User: The target is a pentapeptide repeat-containing protein from Dermacoccaceae.

Target sequence: MSEDPTTDTAYDGAGLRALLAEATGPVTLTRCDLQDADLRDADLADVTFVDCALDRVDLRGASLADTVFRGCRMTAADLESVGGLGFRLERCNLFGANLTGAPLARTDLSGCRLTEAVLRGADLRWCVLDGCDLLGADLFDARLEGADLRGAALGPCDLDRLRAMKGALITTGQATAIVEALAGVTVVESP

Starting binder sequence: MTRMRLEDLSPEQRAFRERVLEQLADAVLAGDEAEYRSIREAAQARYPGLPLSPDEVQRLARKQS

Predicted complex (target, then binder):
Amino acid sequence: MSEDPTTDTAYDGAGLRALLAEATGPVTLTRCDLQDADLRDADLADVTFVDCALDRVDLRGASLADTVFRGCRMTAADLESVGGLGFRLERCNLFGANLTGAPLARTDLSGCRLTEAVLRGADLRWCVLDGCDLLGADLFDARLEGADLRGAALGPCDLDRLRAMKGALITTGQATAIVEALAGVTVVESP
Amino acid sequence: MTRMRLEDLSPEQRAFRERVLEQLADAVLAGDEAEYRSIREAAQARYPGLPLSPDEVQRLARKQS
Repeated sequence: MSEDPTTDTAYDGAGLRALLAEATGPVTLTRCDLQDADLRDADLADVTFVDCALDRVDLRGASLADTVFRGCRMTAADLESVGGLGFRLERCNLFGANLTGAPLARTDLSGCRLTEAVLRGADLRWCVLDGCDLLGADLFDARLEGADLRGAALGPCDLDRLRAMKGALITTGQATAIVEALAGVTVVESP
Repeated sequence: MTRMRLEDLSPEQRAFRERVLEQLADAVLAGDEAEYRSIREAAQARYPGLPLSPDEVQRLARKQS
């Protein structure tokens, strides 16, 4: 019998599309290599990627309904204009990824590395971002109402980033660091 | 903090900026975050406030891939 095609296998975009066309239910890909795959406009509903390499994958316009990326390397991945309810990113490396307009509301993004990621216009409302690294991330016009940032590394926050954070949760220590860096004041306890 | 405006850059500064953006895009495509950070630090040391937006880097990386 052939090897399990959903484990330890390399795919380009055509190969993955062919695999999914024959599937009769949800598919889990484990430790698969999908680097550079062209998945533009792909229907990835109910697909779970576990510990996959997805560097530079092109997902523009893909449908990600109930799609899960767990523990994936997704550096420079392009997720602009993706759609779908229930889309998740769990403990992924998204260094330099393009998440412009990504529909991530209510998602637990804990442990994701989002350094230098582009999150312009992304919907991050009510997300959990504990353990996330947002250094250098571009949050212009992102929505963060209700987002829990208390465990996130925020990096320097200019006024535009602060506006994007309207309604988010931060700690007093984070607020202190932001205000001291932005305004040059020293925050002290009351006498 | 003083940021340079793109329209105010000299031809030398523009040429340097374009080379830096290409180097940043290459580092992103390689997944080399340490190199990315090193390139940004060197560029800011040469021209403090030089505009190098992540969005611009991503657009360039898309063209190269």

Advisor: Every structure and binding outcome here is a computed prediction, with no measurement behind it.

User: What happens with G31V and E33R in the binder?

Advisor: Binder G31 grazes target T75 and F95, while E33 lies against F95 and T115, hydrogen-bonds to T115 and forms a salt bridge with R113. The pair is expected to reduce affinity sharply. No reliable complex emerges. Arginine probably repels target R113, though the valine may also contribute.

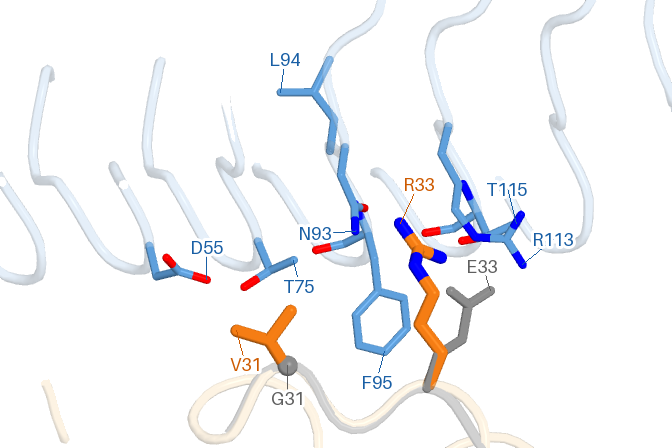
E33R and G31V overlaid on the parent's pose, with old side chains gray, new ones orange and target residues, including T75, F95 and R113, blue. The close-ups each come from a single predicted structure, whose polar contacts are dashed; some don't hold up in repeat predictions, and the text doesn't count them.

User: What about R37Y?

Advisor: Binder R37, on helix 2, sits near another positive charge, target R113. This design is predicted to bind better and becomes the parent. Y37 rests against target E116 and L135 and hydrogen-bonds to E116, while binder Q58 gains hydrogen bonds to the target backbone. Trading repulsion for packing is the likely benefit.

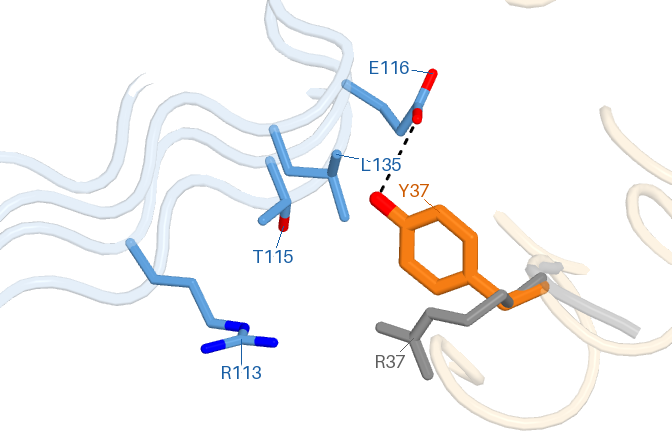
R37Y with target R113, T115, E116 and L135.

User: How do V28L and L29A fare on that parent?

Advisor: On helix 1, V28 meets target A76 and F95, and L29 leans on target R56, hydrogen-bonding to it through the backbone. The combination is computed to be strongly unfavorable. L28 adds contact with target G96, but A29 hardly reaches R56, and binder Y37 loses its hydrogen bond. Lost packing at 29 is plausible as a cause, but neither mutation is isolated.

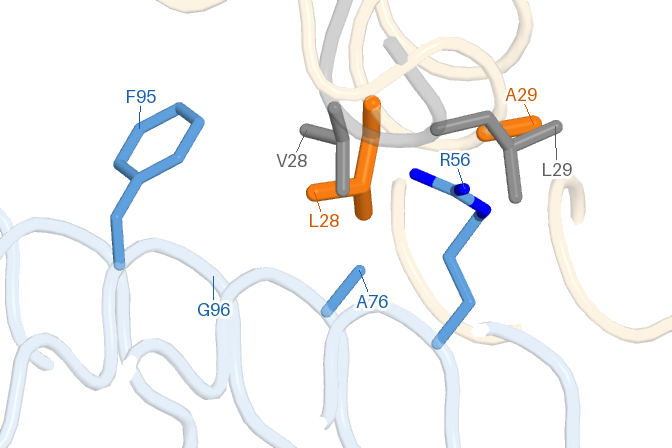
V28L and L29A with target R56, A76, F95 and G96.

User: And R40N with P54H?

Advisor: Binder R40 only brushes target E116 in this parent, and P54, on helix 3, sits against target D138. These mutations are predicted to diminish binding greatly. The binder has no dependable placement, so the cause is unclear. Losing a positive charge and a compact proline beside acidic target residues could both matter.

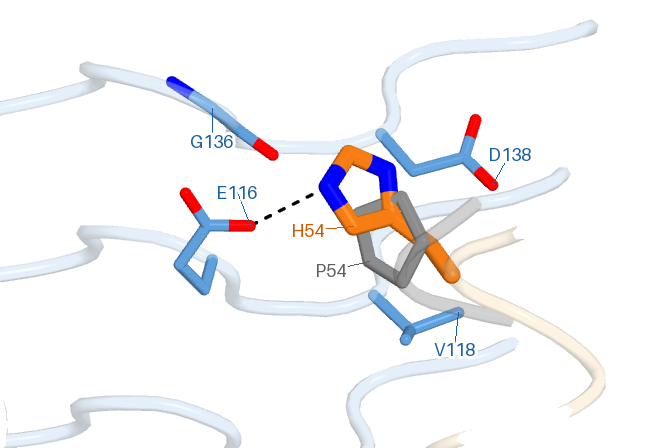
P54H with target E116, V118, G136 and D138.

User: What do Y36L and Q58I do?

Advisor: Binder Y36 contacts target F95 and hydrogen-bonds to E116. Binder Q58 touches target N98 and V118 and bonds to the backbone of G96, A97 and E116. The design is predicted to bind far worse, with no convincing docked arrangement. Neither new side chain can form hydrogen bonds, though this pair cannot show which loss matters.

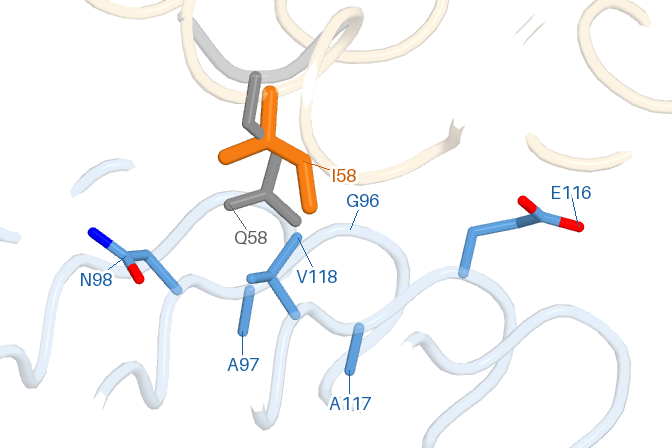
Q58I overlaid on the parent's pose, near target G96, A97, N98 and E116.

User: Suppose the mutations are E33D and P54K.

Advisor: Binder E33 engages target F95, R113 and T115, and P54 touches target D138. A large reduction in affinity is expected. The complex is too uncertain to read contacts from. Aspartate keeps the charge but may fall short of its partners, or lysine may fit poorly where proline sits.

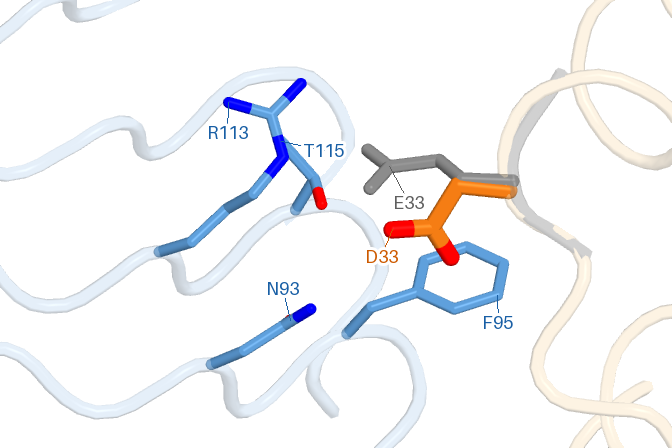
E33D overlaid on the parent's pose, near target F95, R113 and T115.

User: How about L29Y and Y37N?

Advisor: Binder L29 lies along target R56, and Y37 against target E116 and L135. Together the mutations are computed to be highly unfavorable. Y29 keeps the R56 contacts, but N37 makes no lasting contact, and binder V28 slips off target A76. Losing the ring at 37 probably hurts, and added bulk at 29 may too.

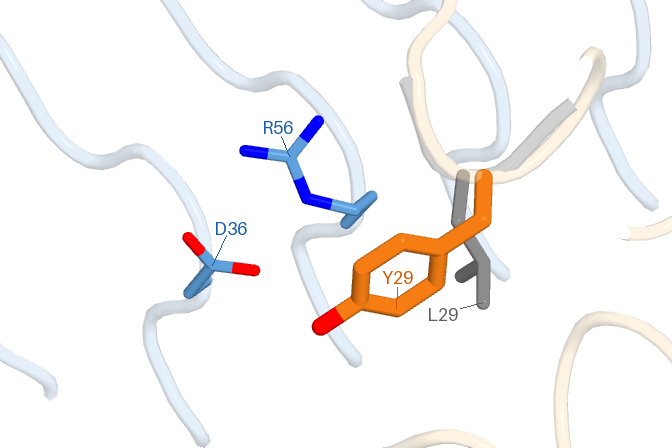
L29Y with target D36 and R56.

User: What comes of Y36K with D55E?

Advisor: Binder Y36 sits against target F95 and E116, and binder D55 against target R120. This design is predicted to bind much worse. No trustworthy binding mode appears, although both new charges look complementary to their neighbors. One possibility is that a charged lysine is poorly accommodated beside the nonpolar F95.

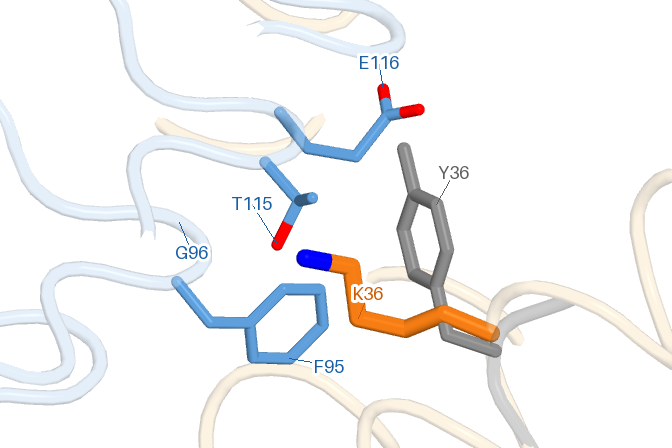
Y36K overlaid on the parent's pose, near target F95, G96, T115 and E116.

User: And V28Q with E33Y?

Advisor: Binder V28 covers target A76 and F95, while E33 touches F95 and bonds to R113 and T115. The pair is predicted to diminish binding severely, leaving the binder's position unresolved. Glutamine brings a polar group to a nonpolar patch, and tyrosine cannot keep the salt bridge, so either could be responsible.

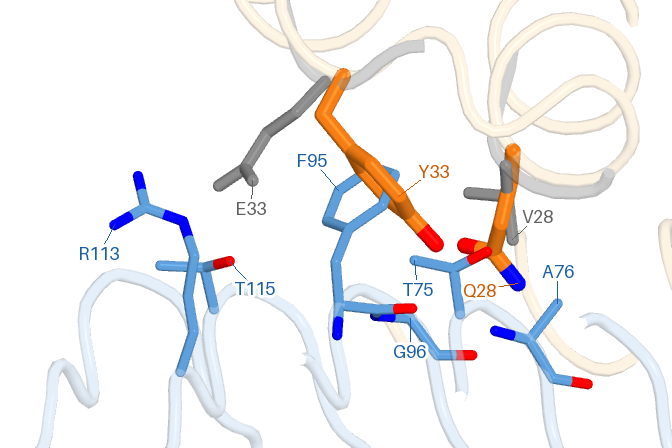
E33Y and V28Q overlaid on the parent's pose, near target A76, F95, R113 and T115.

User: What if Y36L is paired with D55M?

Advisor: Binder Y36 meets target F95 and E116, and binder D55 meets target R120. Predicted binding is about unchanged, so the parent stays. Both replacements keep that packing. Hydrogen bonds from binder 36, 37 and 58 to target E116 disappear, while Y37 gains one to the backbone of target L135. Leucine thus seems tolerable at 36, which points to Q58I in the earlier pair, unless D55M compensates here.

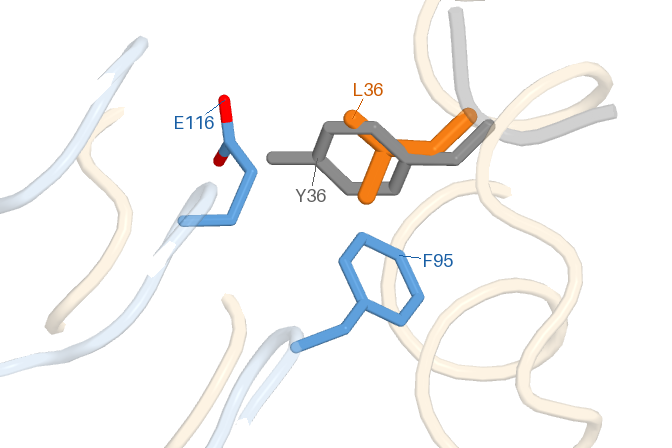
Y36L with target F95 and E116.

User: What does V28I do alone?

Advisor: Binder V28 rests on target A76 and F95. The mutation is computed to be roughly neutral and is not kept. I28 holds both contacts and also reaches target G96, suggesting that the extra carbon fits but adds little.

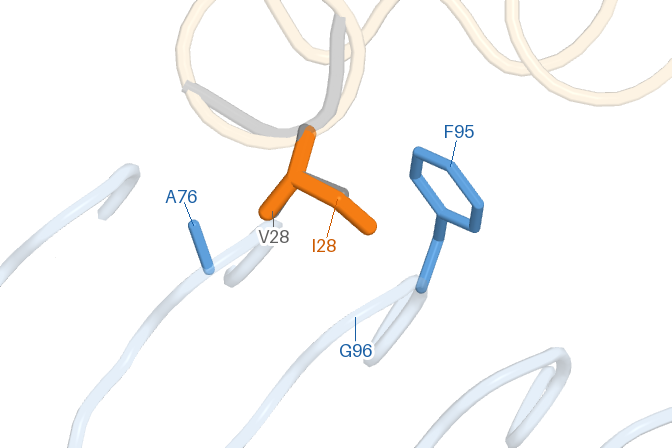
V28I with target A76, F95 and G96.

User: And V28I together with Q58F?

Advisor: Binder V28 touches target A76 and F95, while Q58, on helix 3, bonds to the target backbone and contacts N98 and V118. This design is expected to enhance affinity, and both mutations enter the parent. I28 keeps valine's contacts, whereas F58 gives up the hydrogen bonds and spreads across target A76, A77, D78, A97 and N98. Since V28I alone is neutral, the gain probably comes from this broad, flat ring, which covers surface that a branched isoleucine at 58 may not.

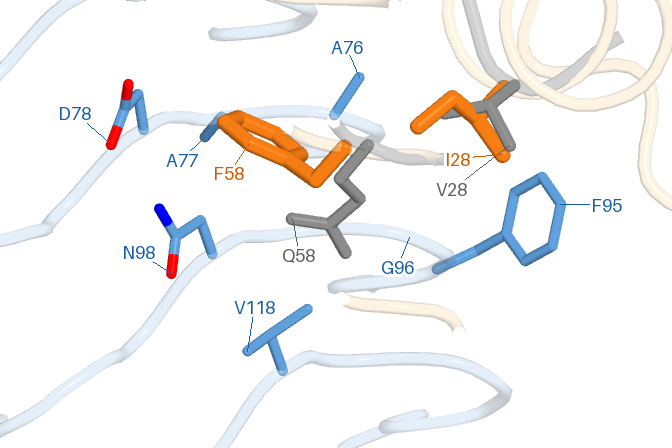
Q58F and V28I with target A76, A77, D78, F95 and N98.

User: What is the effect of L29I?

Advisor: Binder L29 presses against target R56 and makes a backbone hydrogen bond to it. The mutation is expected to reduce affinity substantially. I29 retains both interactions, although binder Y37 loses its hydrogen bond to target E116. The contacts do not readily explain so large an effect.

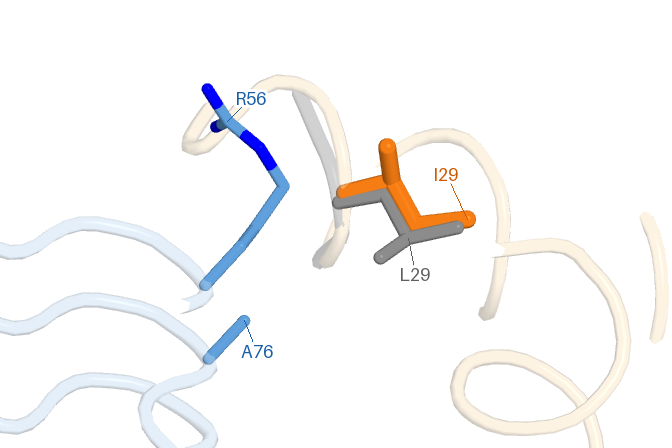
L29I with target R56 and A76.

User: How do Y36S and Q64L turn out?

Advisor: Binder Y36 lies against target F95 and E116 and hydrogen-bonds to the latter, while Q64 has no consistent partner on the target. The pair is predicted to boost binding and is carried forward. S36 still touches F95 and bonds to E116, and L64 stays off the interface. Binder E33 and R40 gain packing against the target, while Y37 lets go of E116. A smaller residue may let helix 2 settle closer, or leucine may stabilize helix 3, and the two effects cannot be separated.

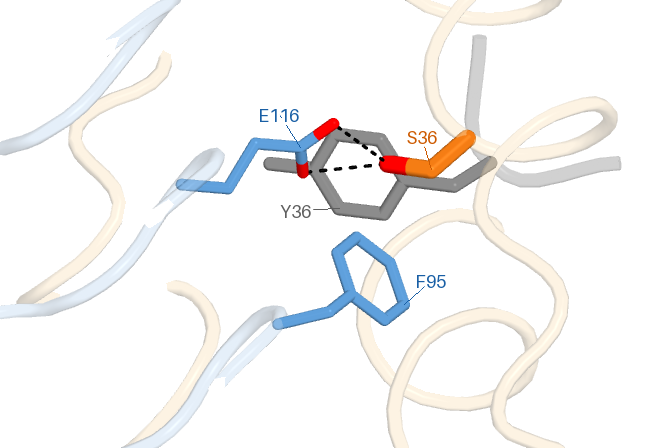
Y36S with target F95 and E116.

User: What about I28V and F58N?

Advisor: Binder I28 now touches target F95, and F58 spans the target patch around A77 and N98. The design is predicted to bind far worse. V28 contacts target A76, F95 and G96, and N58 hydrogen-bonds to G96 and N98, but the ring's broad coverage is gone, as is the salt bridge from binder R3 to target D158. Valine and isoleucine look interchangeable in an earlier parent, so F58N is the likelier cause.

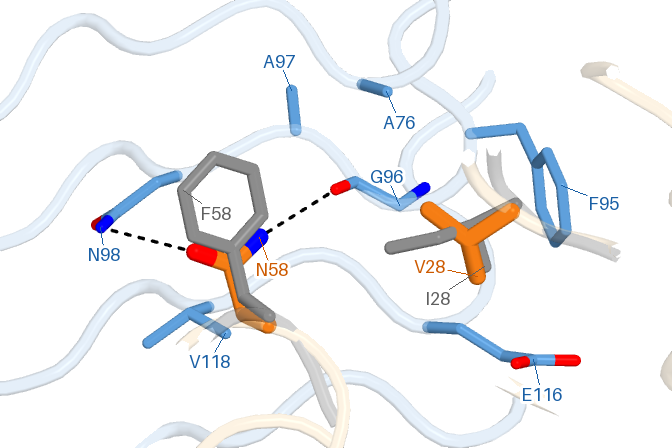
F58N and I28V with target A76, F95, G96, N98 and V118.

User: And L29S with R40E?

Advisor: Binder L29 flanks target R56, and R40 now forms a salt bridge with target E116. These mutations are computed to be very unfavorable, and no credible complex results. Glutamate would probably repel E116, and serine offers R56 little surface, so both may play a part.

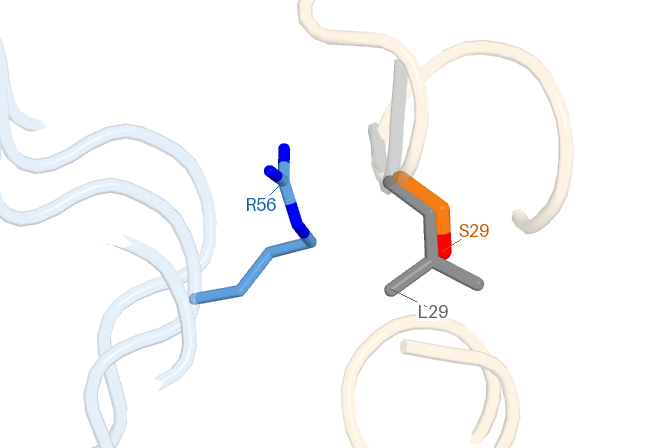
L29S overlaid on the parent's pose, near target R56.

User: What does R62E do?

Advisor: Binder R62, on helix 3, forms salt bridges with target D78 and E80 while lying against the positively charged R60. The reversal is predicted to diminish binding drastically. No well-defined interface remains. Repulsion from the two acidic residues presumably outweighs any attraction to R60.

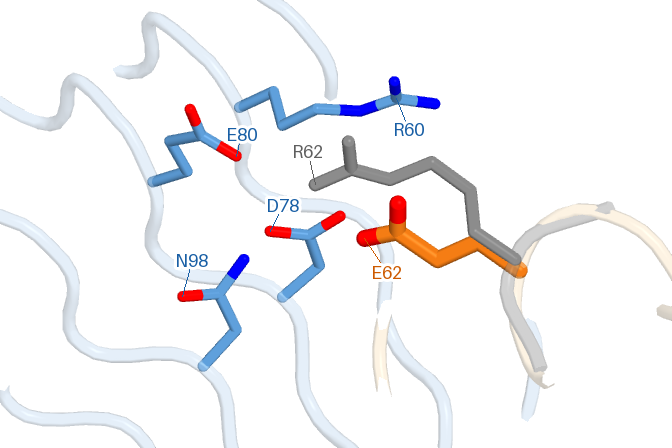
R62E overlaid on the parent's pose, near target R60, D78, E80 and N98.

User: Which design is best overall?

Advisor: The one carrying V28I, Y36S, R37Y, Q58F and Q64L, which is predicted to bind far better than the start.

Its sequence: MTRMRLEDLSPEQRAFRERVLEQLADAILAGDEAESYSIREAAQARYPGLPLSPDEVFRLARKLS

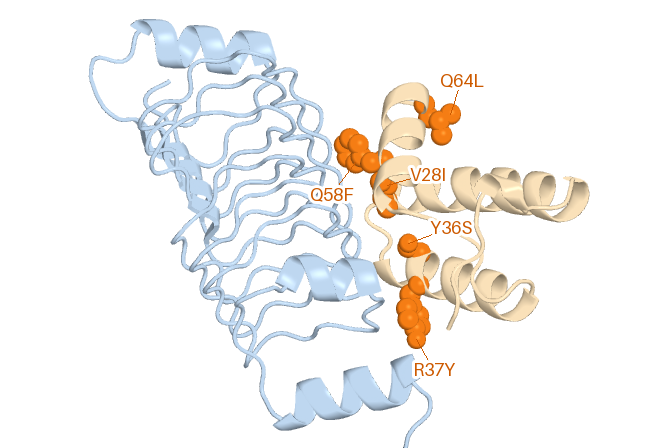
The whole final complex, with the target pale blue, the binder pale orange and side chains that differ from the start as orange spheres.

User: What does this target want from a binder?

Advisor: The predictions favor aromatic packing framed by complementary charges. The clearest gains come from binder tyrosine 37, against target L135, and phenylalanine 58, across target A76 to D78, A97 and N98. Near target F95, valine or isoleucine suits binder position 28, and 36 needs no ring, with serine favored alongside L64. Leucine is preferred at 29, beside target R56.

Among the charges, binder R62 facing target D78 and E80 has the most direct support. Binder E33 with target R113, R40 with E116, and P54 against D138 also look worth keeping, though they change only in paired mutations. Salt bridges from binder R3 and R59 to target D158 and E80 appear in the final model but are not probed.

The predictions argue against an acidic residue at 62, arginine at 37 and even isoleucine at 29. Less directly, they disfavor reversing the charges at 33 or 40, lysine at 36, and isoleucine or asparagine at 58.